# Side-chain choices for a nanobody against an SMI1-KNR4 protein

The surface this nanobody covers on the SMI1-KNR4 cell-wall protein from Thermoactinomycetaceae spans helices, strands and loops. It mixes aspartates and glutamates with aromatic and aliphatic side chains.

Target sequence: MSQEKILSMIQQYGNNRSFTGPVDDSRIKQIENMLEVTLPDDYKWFVRNFGHGGIAGVEILGIAKTEIPTCVKSTQTYREEGLPHSLVVIENCDEWVYCLDTSKLVNGECPVIDWDFLGNAGIQTYKNFYEFLSDRFSDAVENLYDDETNGSYDYL

Starting nanobody: QVQLQESGGGLVQPGGSLRLSCAASGFSVSNAGLSWVRQAPGEGREWVSSIYWRRGHTYYADSVKGRFTIARDNVKNTLYLLMDSLKSDDTAVYYCARFAMKELTVSWGQGTQVTVSS

Structure prediction before any mutation:
Amino acid sequence: MSQEKILSMIQQYGNNRSFTGPVDDSRIKQIENMLEVTLPDDYKWFVRNFGHGGIAGVEILGIAKTEIPTCVKSTQTYREEGLPHSLVVIENCDEWVYCLDTSKLVNGECPVIDWDFLGNAGIQTYKNFYEFLSDRFSDAVENLYDDETNGSYDYL
Amino acid sequence: QVQLQESGGGLVQPGGSLRLSCAASGFSVSNAGLSWVRQAPGEGREWVSSIYWRRGHTYYADSVKGRFTIARDNVKNTLYLLMDSLKSDDTAVYYCARFAMKELTVSWGQGTQVTVSS
Repeated sequence: MSQEKILSMIQQYGNNRSFTGPVDDSRIKQIENMLEVTLPDDYKWFVRNFGHGGIAGVEILGIAKTEIPTCVKSTQTYREEGLPHSLVVIENCDEWVYCLDTSKLVNGECPVIDWDFLGNAGIQTYKNFYEFLSDRFSDAVENLYDDETNGSYDYL
Repeated sequence: QVQLQESGGGLVQPGGSLRLSCAASGFSVSNAGLSWVRQAPGEGREWVSSIYWRRGHTYYADSVKGRFTIARDNVKNTLYLLMDSLKSDDTAVYYCARFAMKELTVSWGQGTQVTVSS
């Protein structure tokens, strides 16, 4: 599973407004402390290097320019609505959210699953964050070519 | 106001077919995440099927895959559940639901009874 594929897509389809930028490890520890979870290494790699954002309309929550990490704020909001405490929200698709399932963290890796207000979880499951992100970016980029009105997205 | 009204339930023999309808008002079915959820007597609710507008995909619980089809009619603003090869285990009240995660809302219909009896 490849950082290389993700980086290639970011280079080809991203711009200087696609991501909020690199962050210190202390900010990543802030996520873990506030949510009381251990994060997988692949998601930490993404947040460390890119903060918050994405390409082609995909927006991955992490650490933006706000004091509270965006993944923390979203996760805490959905915890009030029944989200299991081991799930960390990393993308809001409005019809569902995608979450890291930290209850299944093994060797620094955990699945990404969907969740909605009906309590449905794991209708879609990815082995890990790299598989999830690679699929999400590839699918989103493919839809740009199918809809010529799609443009670049800014997350700042 | 968002409103959902189910209809089309009834008594049916095992192996039979039924089509449930959910008439929607106050929003467009073409712009919403929509689900069918069922509840048998004395049990919790069970998710049955969902249709998503952003992806255009349909999803089914394992217990109904290959037998049920979720569909929508954007002109009539109506959600459907086409049920084939019905079994006694499908006996339940069936609800349609609209959900929007960014608005933190779920809207439910009143339900329609489906009874599969030998």

Every structure and binding effect here comes from a computer prediction, and none is measured. Numbering is sequential along each chain rather than following an antibody scheme. Each trial makes one replacement in the current lead, the best design so far. At first this is the starting nanobody, which has no reliable placement on the target.

## Trial 1

Problem: Is Ala100→Asn, in the binder's CDR3 loop, worth pursuing for binding?

Solution: Not for binding, which is predicted to be about unchanged. The replacement adds a polar amide, but neither version docks reliably enough to assign contacts. Alanine stays.

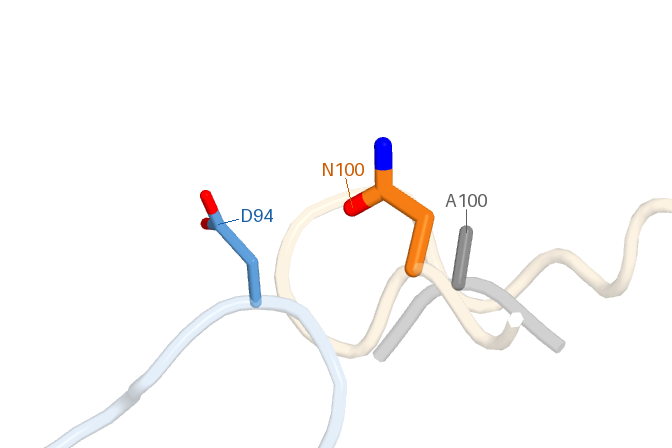
Ala100→Asn near target Asp94, with the old side chain gray, the new one orange and the target blue. The close-ups each come from a single predicted structure, whose polar contacts are dashed; the description keeps to bonds found in a majority of the models.

## Trial 2

Problem: How is binding affected by Gly33→Tyr in CDR1?

Solution: Negatively, the prediction says. Tyrosine adds a large ring where there was no side chain, so crowding is possible, though the placement is too uncertain to confirm it. Glycine stays.

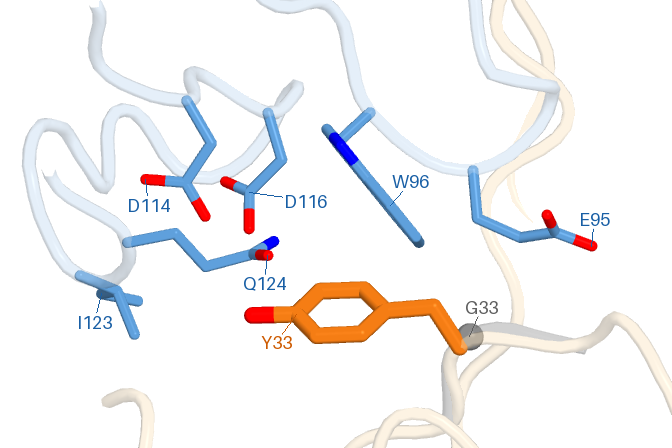
Gly33→Tyr near target Glu95, Trp96 and Asp116, with the old binder laid onto the new pose.

## Trial 3

Problem: With Met101→Phe in CDR3, would you expect a stronger or weaker binder?

Solution: Weaker, as modelled. A flexible chain becomes a rigid ring, but without a trustworthy pose the cost cannot be traced to any contact. Methionine stays.

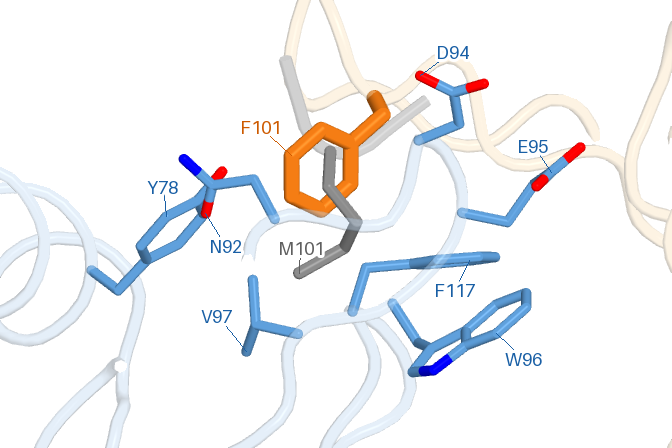
Met101→Phe among target residues including Tyr78, Trp96, Val97 and Phe117.

## Trial 4

Problem: Is Thr105→Phe in CDR3 worth pursuing?

Solution: No, it is predicted to bind worse. A small polar residue becomes bulky and hydrophobic. Docking remains uncertain for both, leaving the cause unknown, and threonine stays.

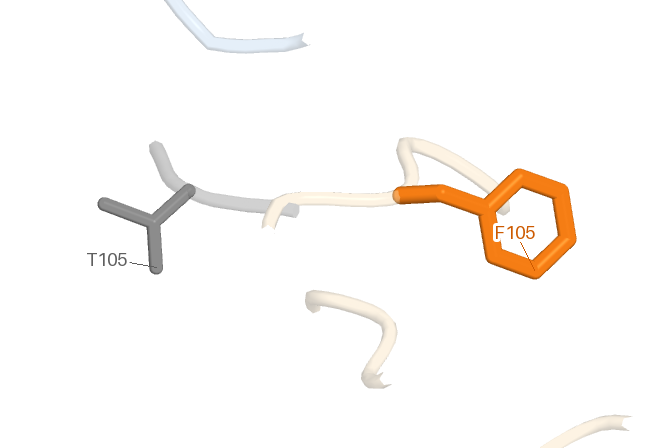
Thr105→Phe, with the old binder laid onto the new pose and no target residue close enough to draw.

## Trial 5

Problem: How is binding affected by His57→Arg in CDR2?

Solution: Positively, by a large predicted margin. The nanobody now takes a definite position, yet its Arg57 makes no consistent contact with the target, so direct contacts do not explain the gain. Added positive charge may suit this acidic surface. This variant becomes the current lead.

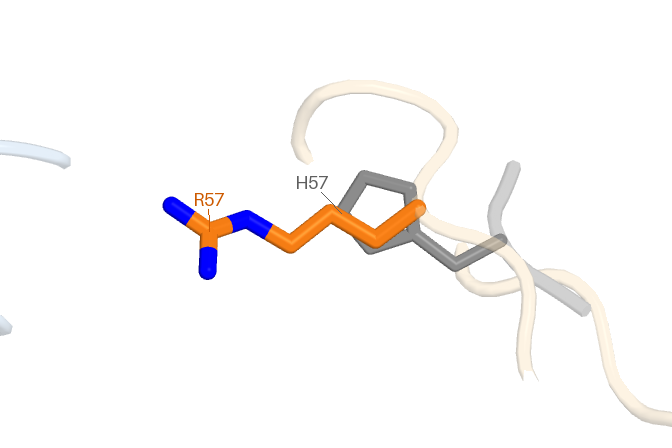
His57→Arg, with no target residue near enough to show.

## Trial 6

Problem: Would Arg55→Leu in CDR2 give a stronger or weaker binder?

Solution: Weaker, by prediction. The binder's Arg55 rests against target Asp139 and Glu142 and forms salt bridges with these helix residues. Leucine only grazes target Asp139 and Asn143. Being shorter and neutral, it cannot pair with the acids, which probably explains the loss. Arginine stays.

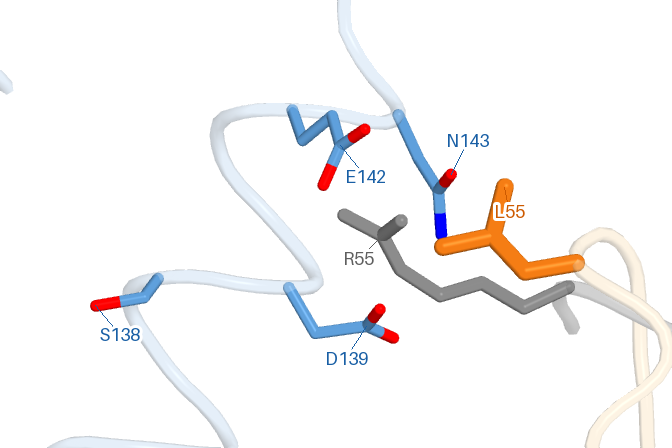
Arg55→Leu beside target Ser138, Asp139, Glu142 and Asn143.

## Trial 7

Problem: Is Phe99→Ala in CDR3 worth pursuing?

Solution: Yes, it is predicted to bind better. Phenylalanine lies against target Asp116 and Leu118, whereas alanine meets target Glu95. With the ring gone, binder Ala97 and Val106 reach target Leu118, and binder Arg98 forms a salt bridge with target Glu95, although binder Leu104 leaves target Thr77. Removing bulk seems to let the loop settle more closely. Ala99 joins the current lead.

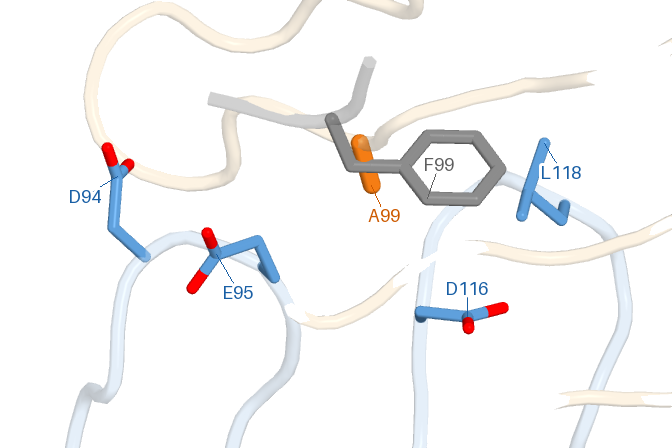
Phe99→Ala with target Asp94, Glu95, Asp116 and Leu118.

## Trial 8

Problem: How does Ala100→Asn affect binding in the current lead?

Solution: It hardly does, according to the prediction. Either residue only brushes target Asp94 and Phe117. Binder Lys102 gains a salt bridge to target Asp94 but stops packing against it, and backbone hydrogen bonds from binder Met101 and Lys102 to that aspartate are lost. These changes may cancel. Alanine stays.

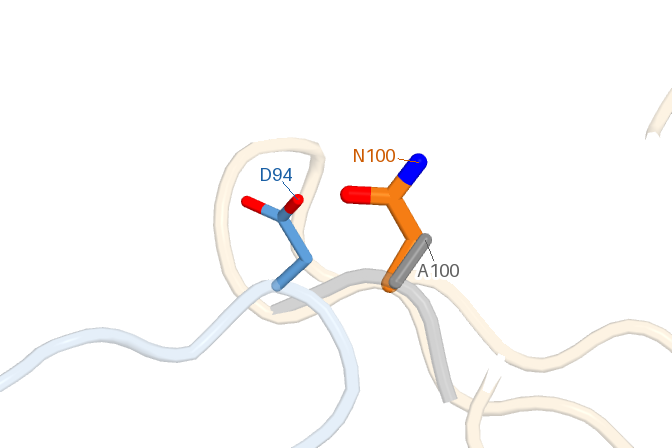
Ala100→Asn beside target Asp94.

## Trial 9

Problem: With Leu104→Val in CDR3, would you call the result stronger or weaker?

Solution: Weaker in predicted binding. Leucine sits against target Tyr78 and Phe117. The shorter valine keeps the phenylalanine but trades the tyrosine for target Glu81, probably a poorer partner for a hydrocarbon. New packing between binder Ala99 and target Leu118 apparently does not compensate. Leucine stays.

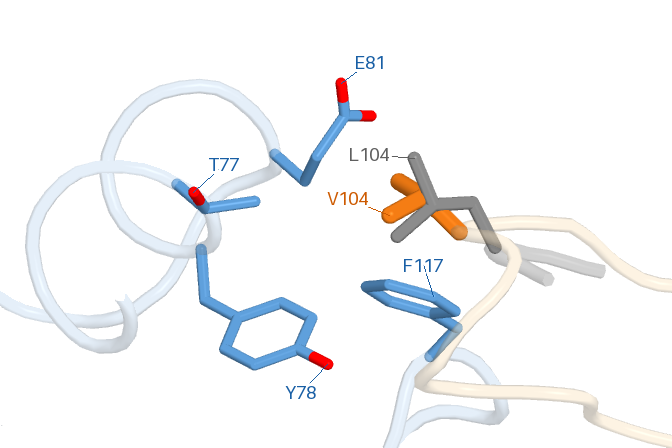
Leu104→Val with target Thr77, Tyr78, Glu81 and Phe117.

## Trial 10

Problem: Is Met101→Leu in CDR3 worth pursuing?

Solution: No, its predicted binding is far worse. Methionine nestles among target Tyr78, Asp94 to Val97, and Trp115 to Phe117. Leucine keeps much of this but no longer packs against target Asp94 or Asp116. Some hydrogen bonding from the binder's backbone to target Asp94 also goes, and binder Ala99 leaves target Glu95. Since phenylalanine also fared worse, this pocket seems to need a slender, flexible chain. Methionine stays.

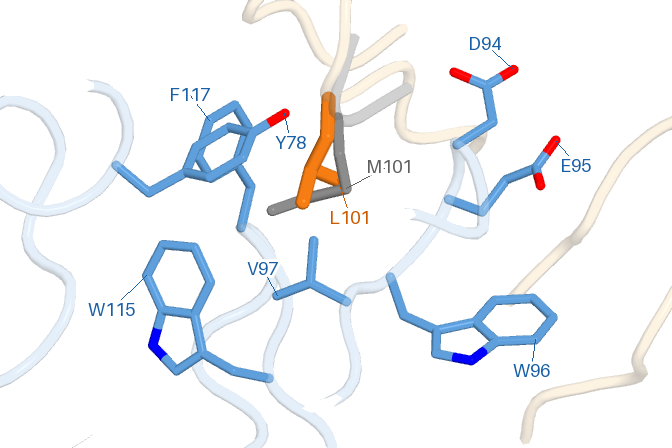
Met101→Leu among target residues including Tyr78, Asp94, Trp96, Trp115 and Phe117.

## Trial 11

Problem: How is binding affected by Arg54→His in CDR2?

Solution: Positively, as computed. Arginine hydrogen-bonds to the target backbone at Asn143 and Asp146. Histidine instead hydrogen-bonds to target Tyr126, Asp135 and Asp139 and packs against Asp135, Arg136 and Asp139. Nearby, binder Tyr52 gains packing with target Ile123, binder Trp53 a hydrogen bond to target Glu95, and binder Arg55 a salt bridge with target Asp135. The compact polar ring appears to seat the whole loop better, despite the lost charge. His54 joins the current lead.

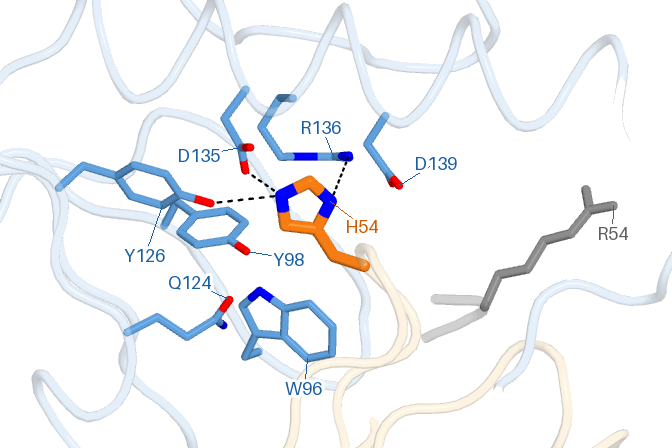
Arg54→His near target Tyr126, Asp135, Arg136 and Asp139, with the old binder laid onto the new pose.

## Trial 12

Problem: Would Arg98→Gly in CDR3 give a stronger or weaker binder?

Solution: Far weaker, by prediction. Arginine packs against target Glu95 and pairs with its charge, while glycine merely skims target Leu118. Binder Met101 gains contact with that glutamate, but binder Ala99 loses it, and binder Trp53 and Arg55 part from target Cys93 and Glu142 respectively. The missing salt bridge and a looser backbone may both contribute. Arginine stays.

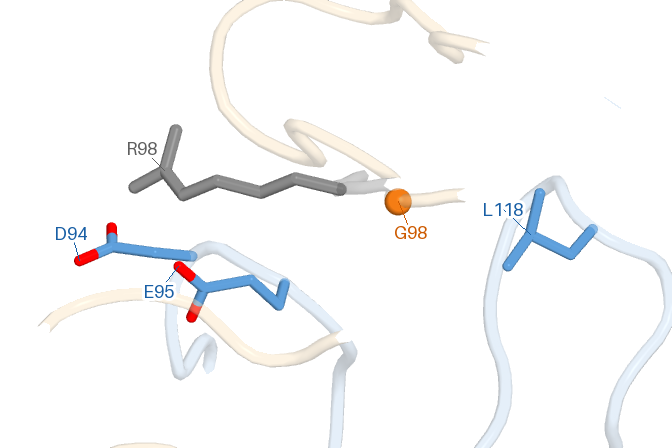
Arg98→Gly with target Asp94, Glu95 and Leu118.

## Trial 13

Problem: Is Gly33→Leu in CDR1 worth pursuing?

Solution: No, it is expected to bind far worse. The backbone hydrogen bond to target Glu95 survives, leucine adds packing with target Glu95 and Trp96, and binder Met101 also meets that glutamate. However, binder Trp53 loses its packing with target Cys93 and its hydrogen bond to Glu95, and binder Arg55 loses its salt bridge with target Glu142. Bulk here probably displaces CDR2, which would also fit the tyrosine result. Glycine stays.

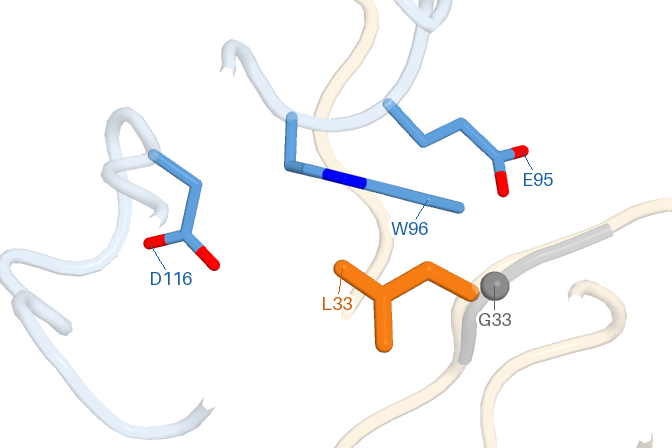
Gly33→Leu beside target Glu95, Trp96 and Asp116.

## Trial 14

Problem: How does Ala100→Asn affect binding in the current lead, which now carries His54?

Solution: Positively, in the prediction. Position 100 still only brushes target Asp94 and Phe117, so its own contacts do not explain the gain. Binder Trp53 and Arg55 gain hydrogen bonds to the target backbone at Cys93 and Asp135 respectively, and binder Met101 packs against target Glu95. CDR3 again gives up some contact with target Asp94. Only position 54 has changed since trial 8, so the benefit may depend on how CDR2 sits. Asn100 is carried forward.

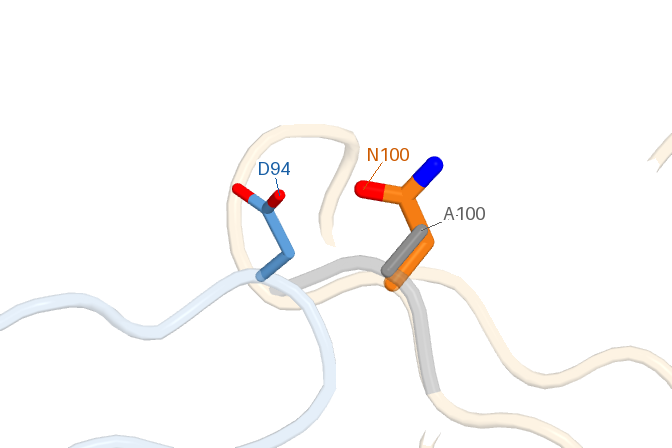
Ala100→Asn next to target Asp94.

## Trial 15

Problem: With Arg55→Lys in CDR2, would you expect a stronger or weaker binder?

Solution: Weaker, as modelled. Lysine keeps the salt bridge with target Asp135 and the packing with Asp139, but loses the bridge to Glu142 and the packing and backbone hydrogen bond at Asp135. Binder His54 also loses part of its hold on that helix, while gaining a hydrogen bond to target Tyr98. Alongside the leucine result, this suggests that arginine's reach and broad guanidinium group matter as well as its charge. Arginine stays.

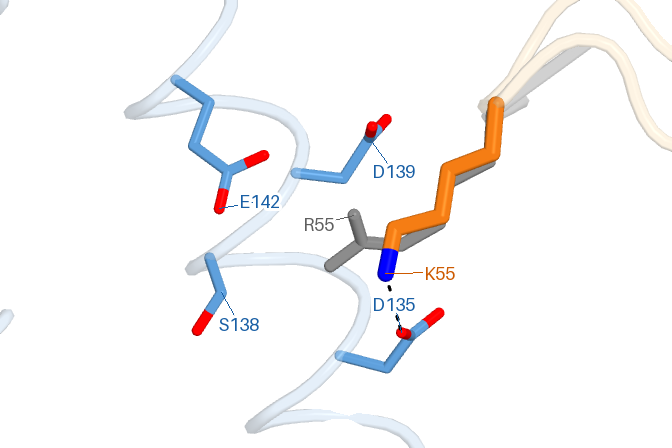
Arg55→Lys beside target Asp135, Ser138, Asp139 and Glu142.

## What the target wants from a binder

The best design combines Arg54→His, His57→Arg, Phe99→Ala and Ala100→Asn. It is predicted to bind far better than the start, with a confidently modelled interface.

Final nanobody: QVQLQESGGGLVQPGGSLRLSCAASGFSVSNAGLSWVRQAPGEGREWVSSIYWHRGRTYYADSVKGRFTIARDNVKNTLYLLMDSLKSDDTAVYYCARANMKELTVSWGQGTQVTVSS

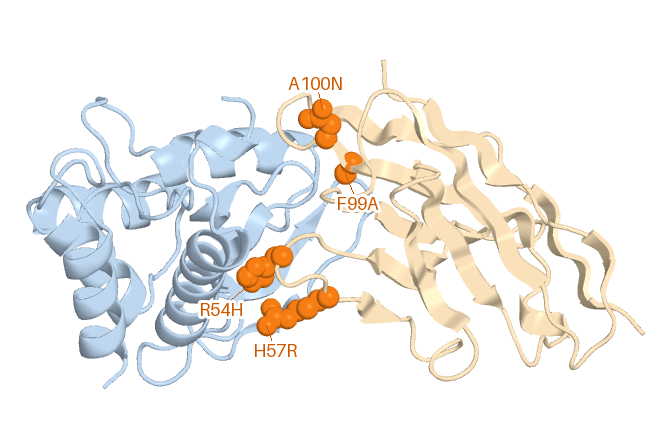
The final complex, with the target pale blue, the binder pale orange and the side chains that differ from the start as orange spheres.

Along the target's acidic helix, the predictions favor a compact polar histidine at binder position 54 and arginines at 55 and 57. In the final complex, binder Arg57 forms a salt bridge with target Asp135 and a hydrogen bond to Tyr126. The binder's aromatic Tyr52 and Trp53 cover target Trp96, and its Trp47 and Tyr59 meet target Ile123, though no trial varies these.

In CDR3, the predictions favor arginine at 98 to pair with target Glu95, flexible methionine at 101 for the aromatic pocket, and leucine at 104 to reach target Tyr78. They also prefer a small residue at binder position 99, and asparagine at 100 once the other replacements are present.

The predictions argue against bulk at binder positions 33 and 99, a branched or aromatic residue at 101, a shorter chain at 104, and giving up arginine at 55 or 98.